# Designing a minibinder against a bacterial cytidine deaminase

The target is a bacterial cytidine deaminase, an enzyme that converts cytidine to uridine. The sequence used here may represent just one domain of the protein.

Target sequence: MTKVTERELVQAAAQARRRAVAPYSRFKVGAALLTRQGQVITGANVESASYGLTCCAERVALFAALTAGEKDFLGLAIVARVPAGPMPCGACRQILAEYAPRATVWVADSRALRRVRHFRVEELLPHPFLAKHLSD

The binder is a small helical protein of 94 residues.

Starting binder sequence: SAEDLFLSMSDAEANAFADFAVAKGTKDQLVAFARLAKRAAKRVKDKERRNNIKLIYYEMAVEAEDKGADVDKYEGVDEEEEFLSLYEEFLRAR

Folding the sequences together gives this model.
Amino acid sequence: MTKVTERELVQAAAQARRRAVAPYSRFKVGAALLTRQGQVITGANVESASYGLTCCAERVALFAALTAGEKDFLGLAIVARVPAGPMPCGACRQILAEYAPRATVWVADSRALRRVRHFRVEELLPHPFLAKHLSD
Amino acid sequence: SAEDLFLSMSDAEANAFADFAVAKGTKDQLVAFARLAKRAAKRVKDKERRNNIKLIYYEMAVEAEDKGADVDKYEGVDEEEEFLSLYEEFLRAR
């Protein structure tokens, strides 16, 4: 009955950002993923000195949700100290297209959480590489 | 009280004050505002207004932390005095 709102999801992402592990760049990102059943699963970025091992906040949240058995996602909020809000990187756009293709992505600057931009995942990556391209 | 003053503001005034606080507030002022906003949110029954105050809390808390103050642990802040000082600065800057 009561649905998690855009503002509530952005709040969850802002809270998650506080837990970022970013000792090298000090750039903190939080993410909050909303399932169809109304669960909110959060993540924050984790940096490694080995650049390729660094994990974006949205991937942390998505991977946690997927390994917990969640399959259907309505939305993803991403919060960082970035004017007009942080955009997902190309790798994250691909993973979102595979596992959360119908989700809305909300991005917000941590300094102005009331000012949110939104995108559908298909707008962010219109022609993803899909699993059906691997079959046969 | 400072909390009653904050709750007397319209959403437009509260949002403008929050924008000023993010731009100009000291670490102590941001912590004070965050703590006050958290308490104020508990007193507001209207969900839309309460959520707006919670967003203000997070804006203040995150900016304070970026300046080196964990709003949950930071000590030595006179919250009433710091909030009112910031509000007075806001009124003078308008």

The site combines a helical stretch of the target, from R7 to R18, with loop residues that include R81 and the segment from S110 to R115. The binder meets it mainly through helix 4, with further contacts from helix 2 and a loop. All structures and binding outcomes here are computed predictions, and none has been measured in an assay.

Each design is made by mutating the best binder so far, called the parent, and is compared with that parent.

## Design 1: N51→Q/E65→M

Both mutations lie in helix 4, where N51 hydrogen-bonds to target Q11, and E65 packs against target R18 and forms a salt bridge with it. Predicted binding after N51→Q/E65→M is reduced.

The model finds no reliable pose, so the new contacts are unknown. Glutamine extends the amide's reach and methionine removes a negative charge, and either change could be responsible.

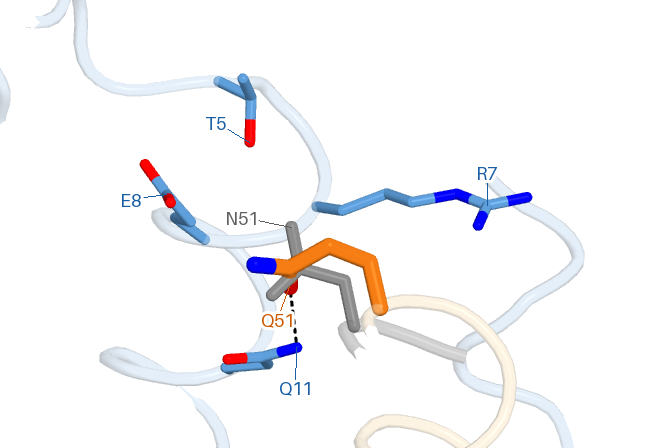
N51→Q near target T5, R7, E8 and Q11, with the old side chain in gray, the new one in orange and the target's residues in blue. Dashes in these pictures mark polar contacts in a single prediction; some don't hold up in repeat predictions, and the text doesn't count them.

## Design 2: E65→F

Here the glutamate paired with target R18 is mutated alone. If we introduce E65→F, the model predicts looser binding.

Again the binder cannot be placed with confidence. An aromatic ring can stack against arginine, but that possibility apparently does not make up for the lost charge pair.

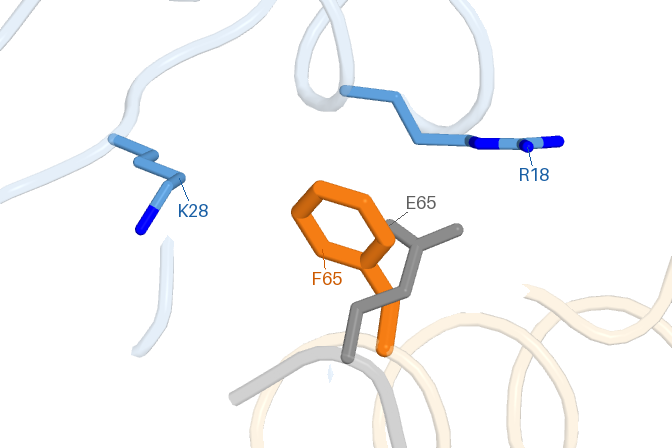
E65→F beside target R18 and K28.

## Design 3: K47→P/Y58→D

In helix 4, K47 forms a salt bridge with target E8, and Y58 rests on target Q11, A14 and Q15. The K47→P/Y58→D variant is predicted to lose binding strength against the parent.

No dependable pose emerges. Proline removes the positive charge and can disturb a helix, while aspartate replaces a broad packing surface with a small charged group. Their effects cannot be separated here.

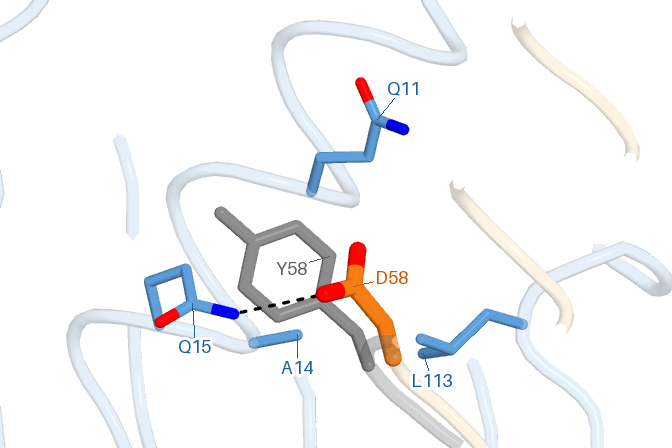
Y58→D with target Q11, A14, Q15 and L113.

## Design 4: E65→Y

Tyrosine offers a ring and a hydroxyl in place of the carboxylate that meets target R18. Computed binding after E65→Y is weaker.

The placement of the binder is uncertain. Methionine, phenylalanine and tyrosine are all neutral, and every design carrying one of them at position 65 fares worse, which suggests that the negative charge matters.

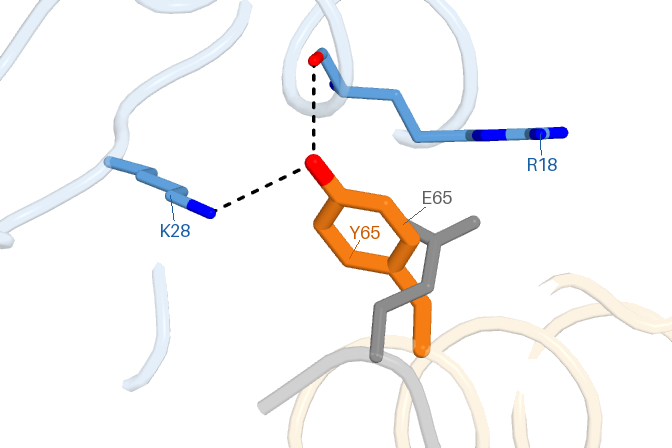
E65→Y beside target R18 and K28.

## Design 5: E63→D

E63, in helix 4, forms a salt bridge with R81 in a target loop. If we shorten it with E63→D, the predicted result is looser binding.

There is no trustworthy pose to inspect. Aspartate keeps the charge but is one methylene shorter, so it may fail to reach R81. It is also less favorable in a helix than glutamate.

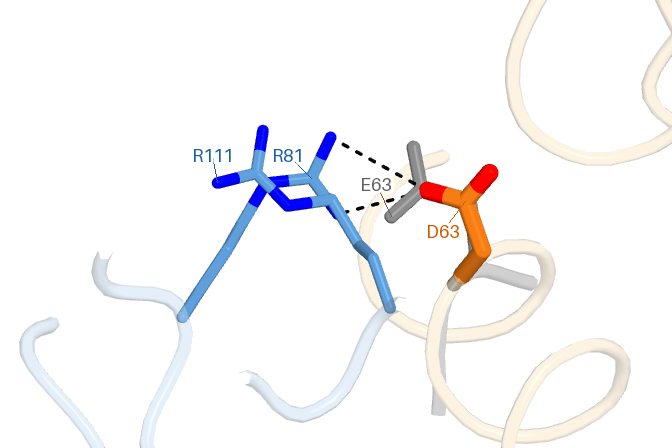
E63→D near target R81 and R111.

## Design 6: N52→F/Y58→L

N52, in helix 4, only grazes target R7 and R114, while Y58 packs against target Q11, A14 and Q15. The N52→F/Y58→L variant keeps roughly the predicted binding strength of the parent.

F52 lies against target R114, and L58 against target Q11, Q15 and L113. Hydrogen bonds appear from binder N51 to target E8 and from binder E59 to the backbone of target R114. Meanwhile, binder N15, V62 and E65 lose their packing on target R114, S110 and R18, respectively. The gains and losses may cancel, and the parent is retained.

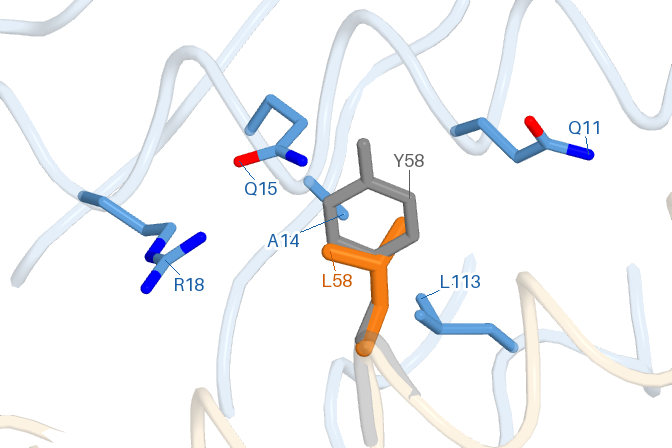
Y58→L among target Q11, A14, Q15, R18 and L113.

## Design 7: K47→Y

This mutation replaces the lysine that pairs with target E8. Predicted binding after K47→Y is essentially unchanged.

Y47 hydrogen-bonds to target T5 and E8 and packs against T5. These contacts seem to compensate for the salt bridge, so a positive charge appears dispensable here. With no clear gain, the mutation is not carried forward.

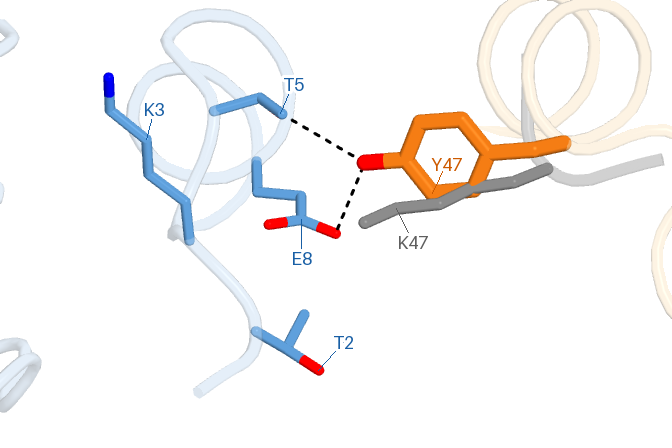
K47→Y near target T2, K3, T5 and E8.

## Design 8: Y58→F/E63→A

Y58 covers target Q11, A14 and Q15, and E63 pairs with target R81. If we introduce Y58→F/E63→A, binding is expected to loosen.

The model gives no convincing pose. Phenylalanine drops only a hydroxyl, whereas alanine cannot form the salt bridge at all. Design 5 makes position 63 the likelier cause, but neither mutation is tested alone.

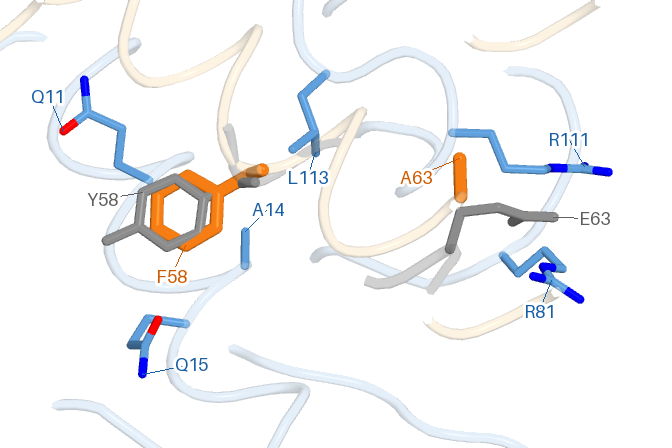
Y58→F/E63→A with target Q11, A14, Q15, R81, R111 and L113.

## Design 9: E59→K

E59, in helix 4, packs along target R111, A112 and L113, hydrogen-bonds to the L113 backbone and forms a salt bridge with target R114. The modelled interaction of the E59→K variant loses strength against the parent.

Its pose is unresolved. Lysine cannot accept a backbone hydrogen bond through its side chain, and it brings positive charge to an arginine-rich loop. Both features probably count against it.

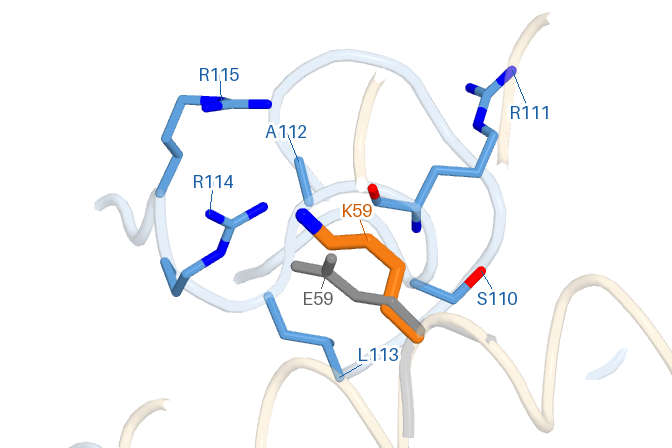
E59→K beside target S110 to R115, with the variant superimposed on the parent's pose.

## Design 10: V62→N

V62, in helix 4, packs against target R17 and S110. Predicted binding after V62→N is greatly improved.

N62 still packs against S110 and now hydrogen-bonds to R17 and the backbone of target A14. Binder D66 gains a salt bridge with target K28, although binder N15 loses its hydrogen bond to target R114. The likely explanation is that an amide of about valine's size satisfies polar groups that valine could only cover. This design becomes the parent.

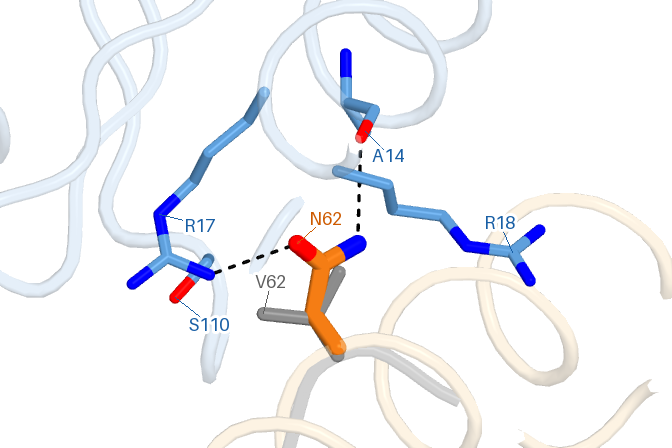
V62→N among target A14, R17, R18 and S110.

## Design 11: D19→Y

D19, in helix 2, forms salt bridges with target R114 and R115. If we introduce D19→Y, the prediction is looser binding.

Y19 makes no persistent contact with the target. Binder N52 gains a hydrogen bond to R114, but binder K54 and E59 lose their packing on target Q11 and A112, respectively. The aspartate probably helps hold helix 2 against this positive loop, and it is retained.

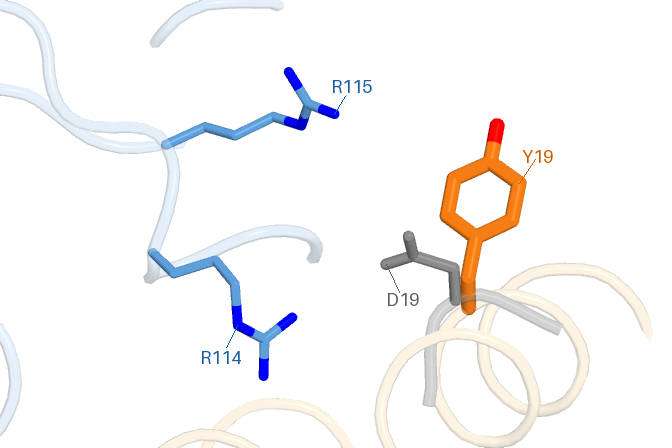
D19→Y near target R114 and R115.

## Design 12: Y58→R

This mutation puts a positive side chain where tyrosine lies on target Q11, A14 and Q15. The Y58→R variant loses a great deal of predicted binding strength against the parent.

R58 packs against target A14 and L113 and hydrogen-bonds to Q15, but its charge sits close to target R18. Binder Y57 loses its hydrogen bond to R18, and binder N62 loses its bond to the A14 backbone. Repulsion and these disturbances plausibly outweigh the hydrogen bonds gained elsewhere, to target R7 and R114.

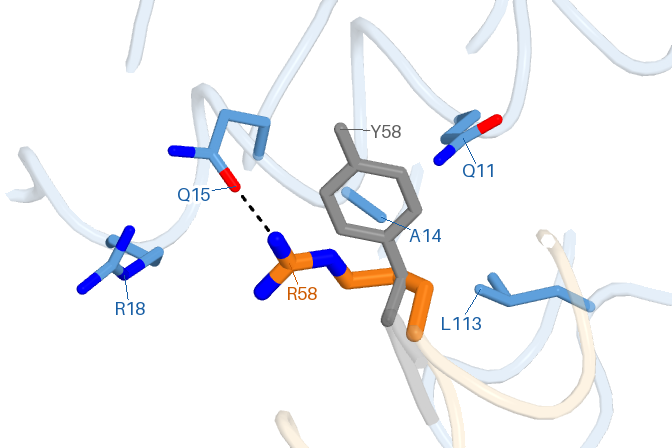
Y58→R among target Q11, A14, Q15, R18 and L113.

## Design 13: Y58→L

Leucine again replaces the tyrosine on target Q11, A14 and Q15, this time alone and in a parent containing N62. Computed binding after Y58→L is improved.

L58 packs against the same residues, so the contacts alone do not explain the gain. A smaller nonpolar side chain may simply fit better. Design 6 differs at both positions 52 and 62, and either difference could account for its lack of improvement. The L58 design becomes the parent.

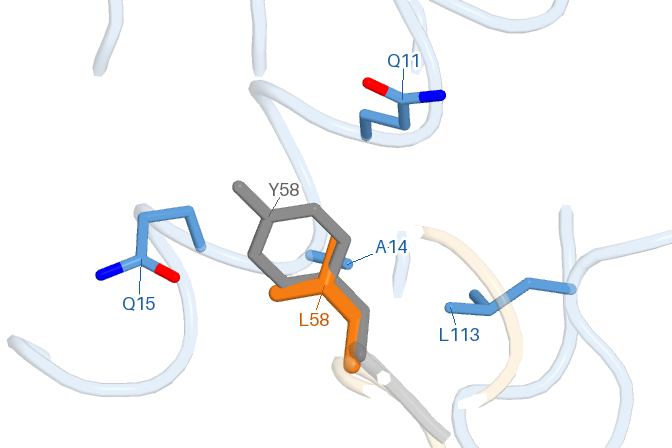
Y58→L with target Q11, A14, Q15 and L113.

## Design 14: D66→Y

D66, in helix 4, forms salt bridges with target R17, K28 and R81. If we introduce D66→Y, the model predicts much looser binding.

Y66 merely packs against R81. Binder E65 switches its salt bridge from target R18 to K28, and binder N62 loses its hydrogen bond to the backbone of target A14. New contacts from binder N52 and L58 do not compensate. A compact carboxylate seems far better suited to this positive cluster than a bulky neutral ring.

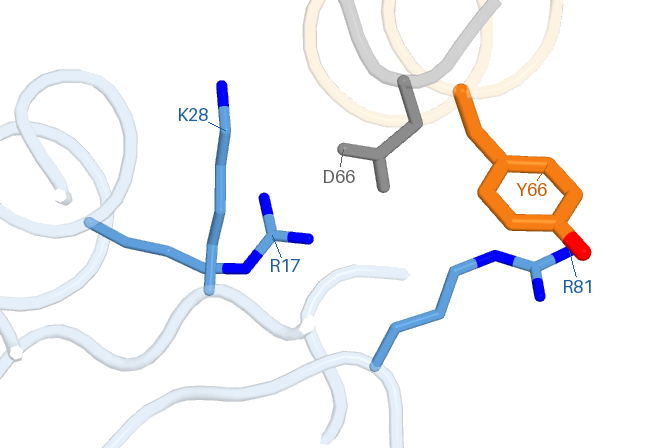
D66→Y among target R17, K28 and R81.

## Design 15: K47→R/L55→D

K47 pairs with target E8, while L55, also in helix 4, packs against target R7, Q11, L113 and R114. The K47→R/L55→D variant gains predicted binding strength over the parent.

R47 keeps the E8 salt bridge and adds a hydrogen bond to the backbone of target K3. D55 forms a salt bridge with R7, hydrogen-bonds to Q11 and still packs against L113. Elsewhere, binder N52 hydrogen-bonds to R7 and binder L58 reaches L113, while binder E59 loses its salt bridge with R114. Better polar pairing probably explains the gain, although neither mutation can be credited alone. Both are carried forward.

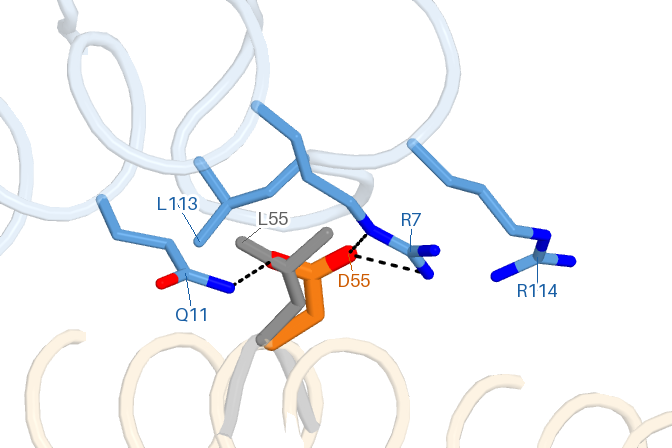
L55→D among target R7, Q11, L113 and R114.

## Design 16: E63→R

This mutation reverses the charge of the residue paired with target R81. Predicted binding after E63→R is sharply reduced.

R63 finds no stable partner on the target. Some new contacts form elsewhere, but binder N15, V22 and D55 lose their packing on target R114, R111 and L113, respectively. Together with the aspartate and alanine variants, this suggests that position 63 needs both the charge and the reach of glutamate.

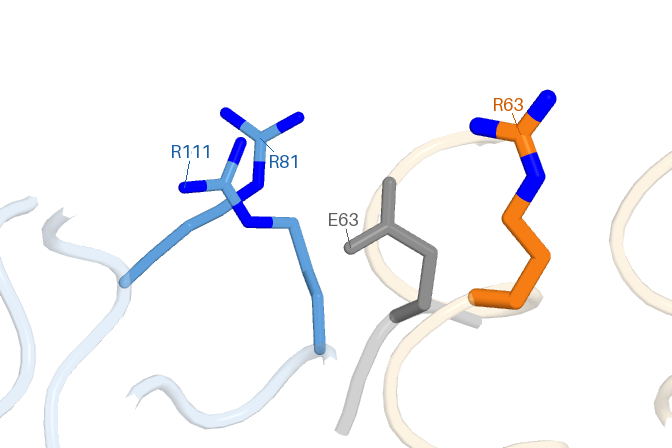
E63→R near target R81 and R111.

## The final design

Design 15 is the best overall, combining K47→R/L55→D/Y58→L/V62→N. It is predicted to bind far better than the starting binder, and its interface is modelled with confidence.

Final binder sequence: SAEDLFLSMSDAEANAFADFAVAKGTKDQLVAFARLAKRAAKRVKDRERRNNIKDIYLEMANEAEDKGADVDKYEGVDEEEEFLSLYEEFLRAR

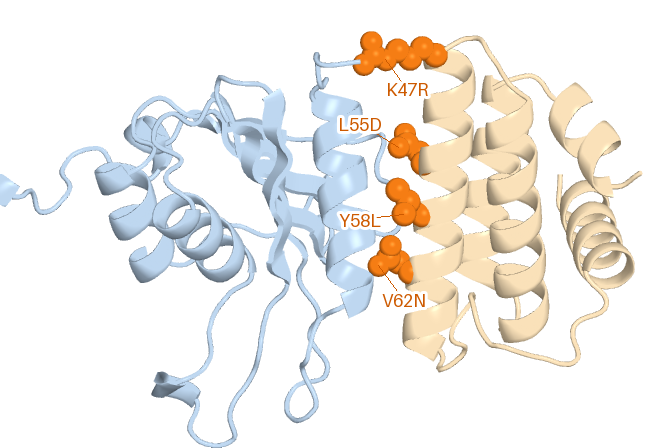
The final complex, with the target in pale blue, the binder in pale orange and the side chains that differ from the start as orange spheres.

## What this target wants from a binder

The predictions favor an acidic binder face matched to the target's many arginines. Binder D19 meets target R114 and R115, E63 meets R81, E65 meets R18, and D66 sits among R17, K28 and R81. Binder E59 lies along the loop from target R111 to L113 and hydrogen-bonds to its backbone.

Between these acids, the predictions favor modest side chains: asparagine at binder position 62 to hydrogen-bond to target R17 and the A14 backbone, and leucine at 58 to pack against target Q11, A14, Q15 and L113. Aspartate at 55, facing target R7, and arginine at 47, facing target E8, are favored as a pair, though position 47 also tolerates tyrosine.

The changes to avoid, according to the model, are positive charge at binder positions 58, 59 or 63, aromatic rings in place of the acids at 19, 65 or 66, and shortening the glutamate at 63.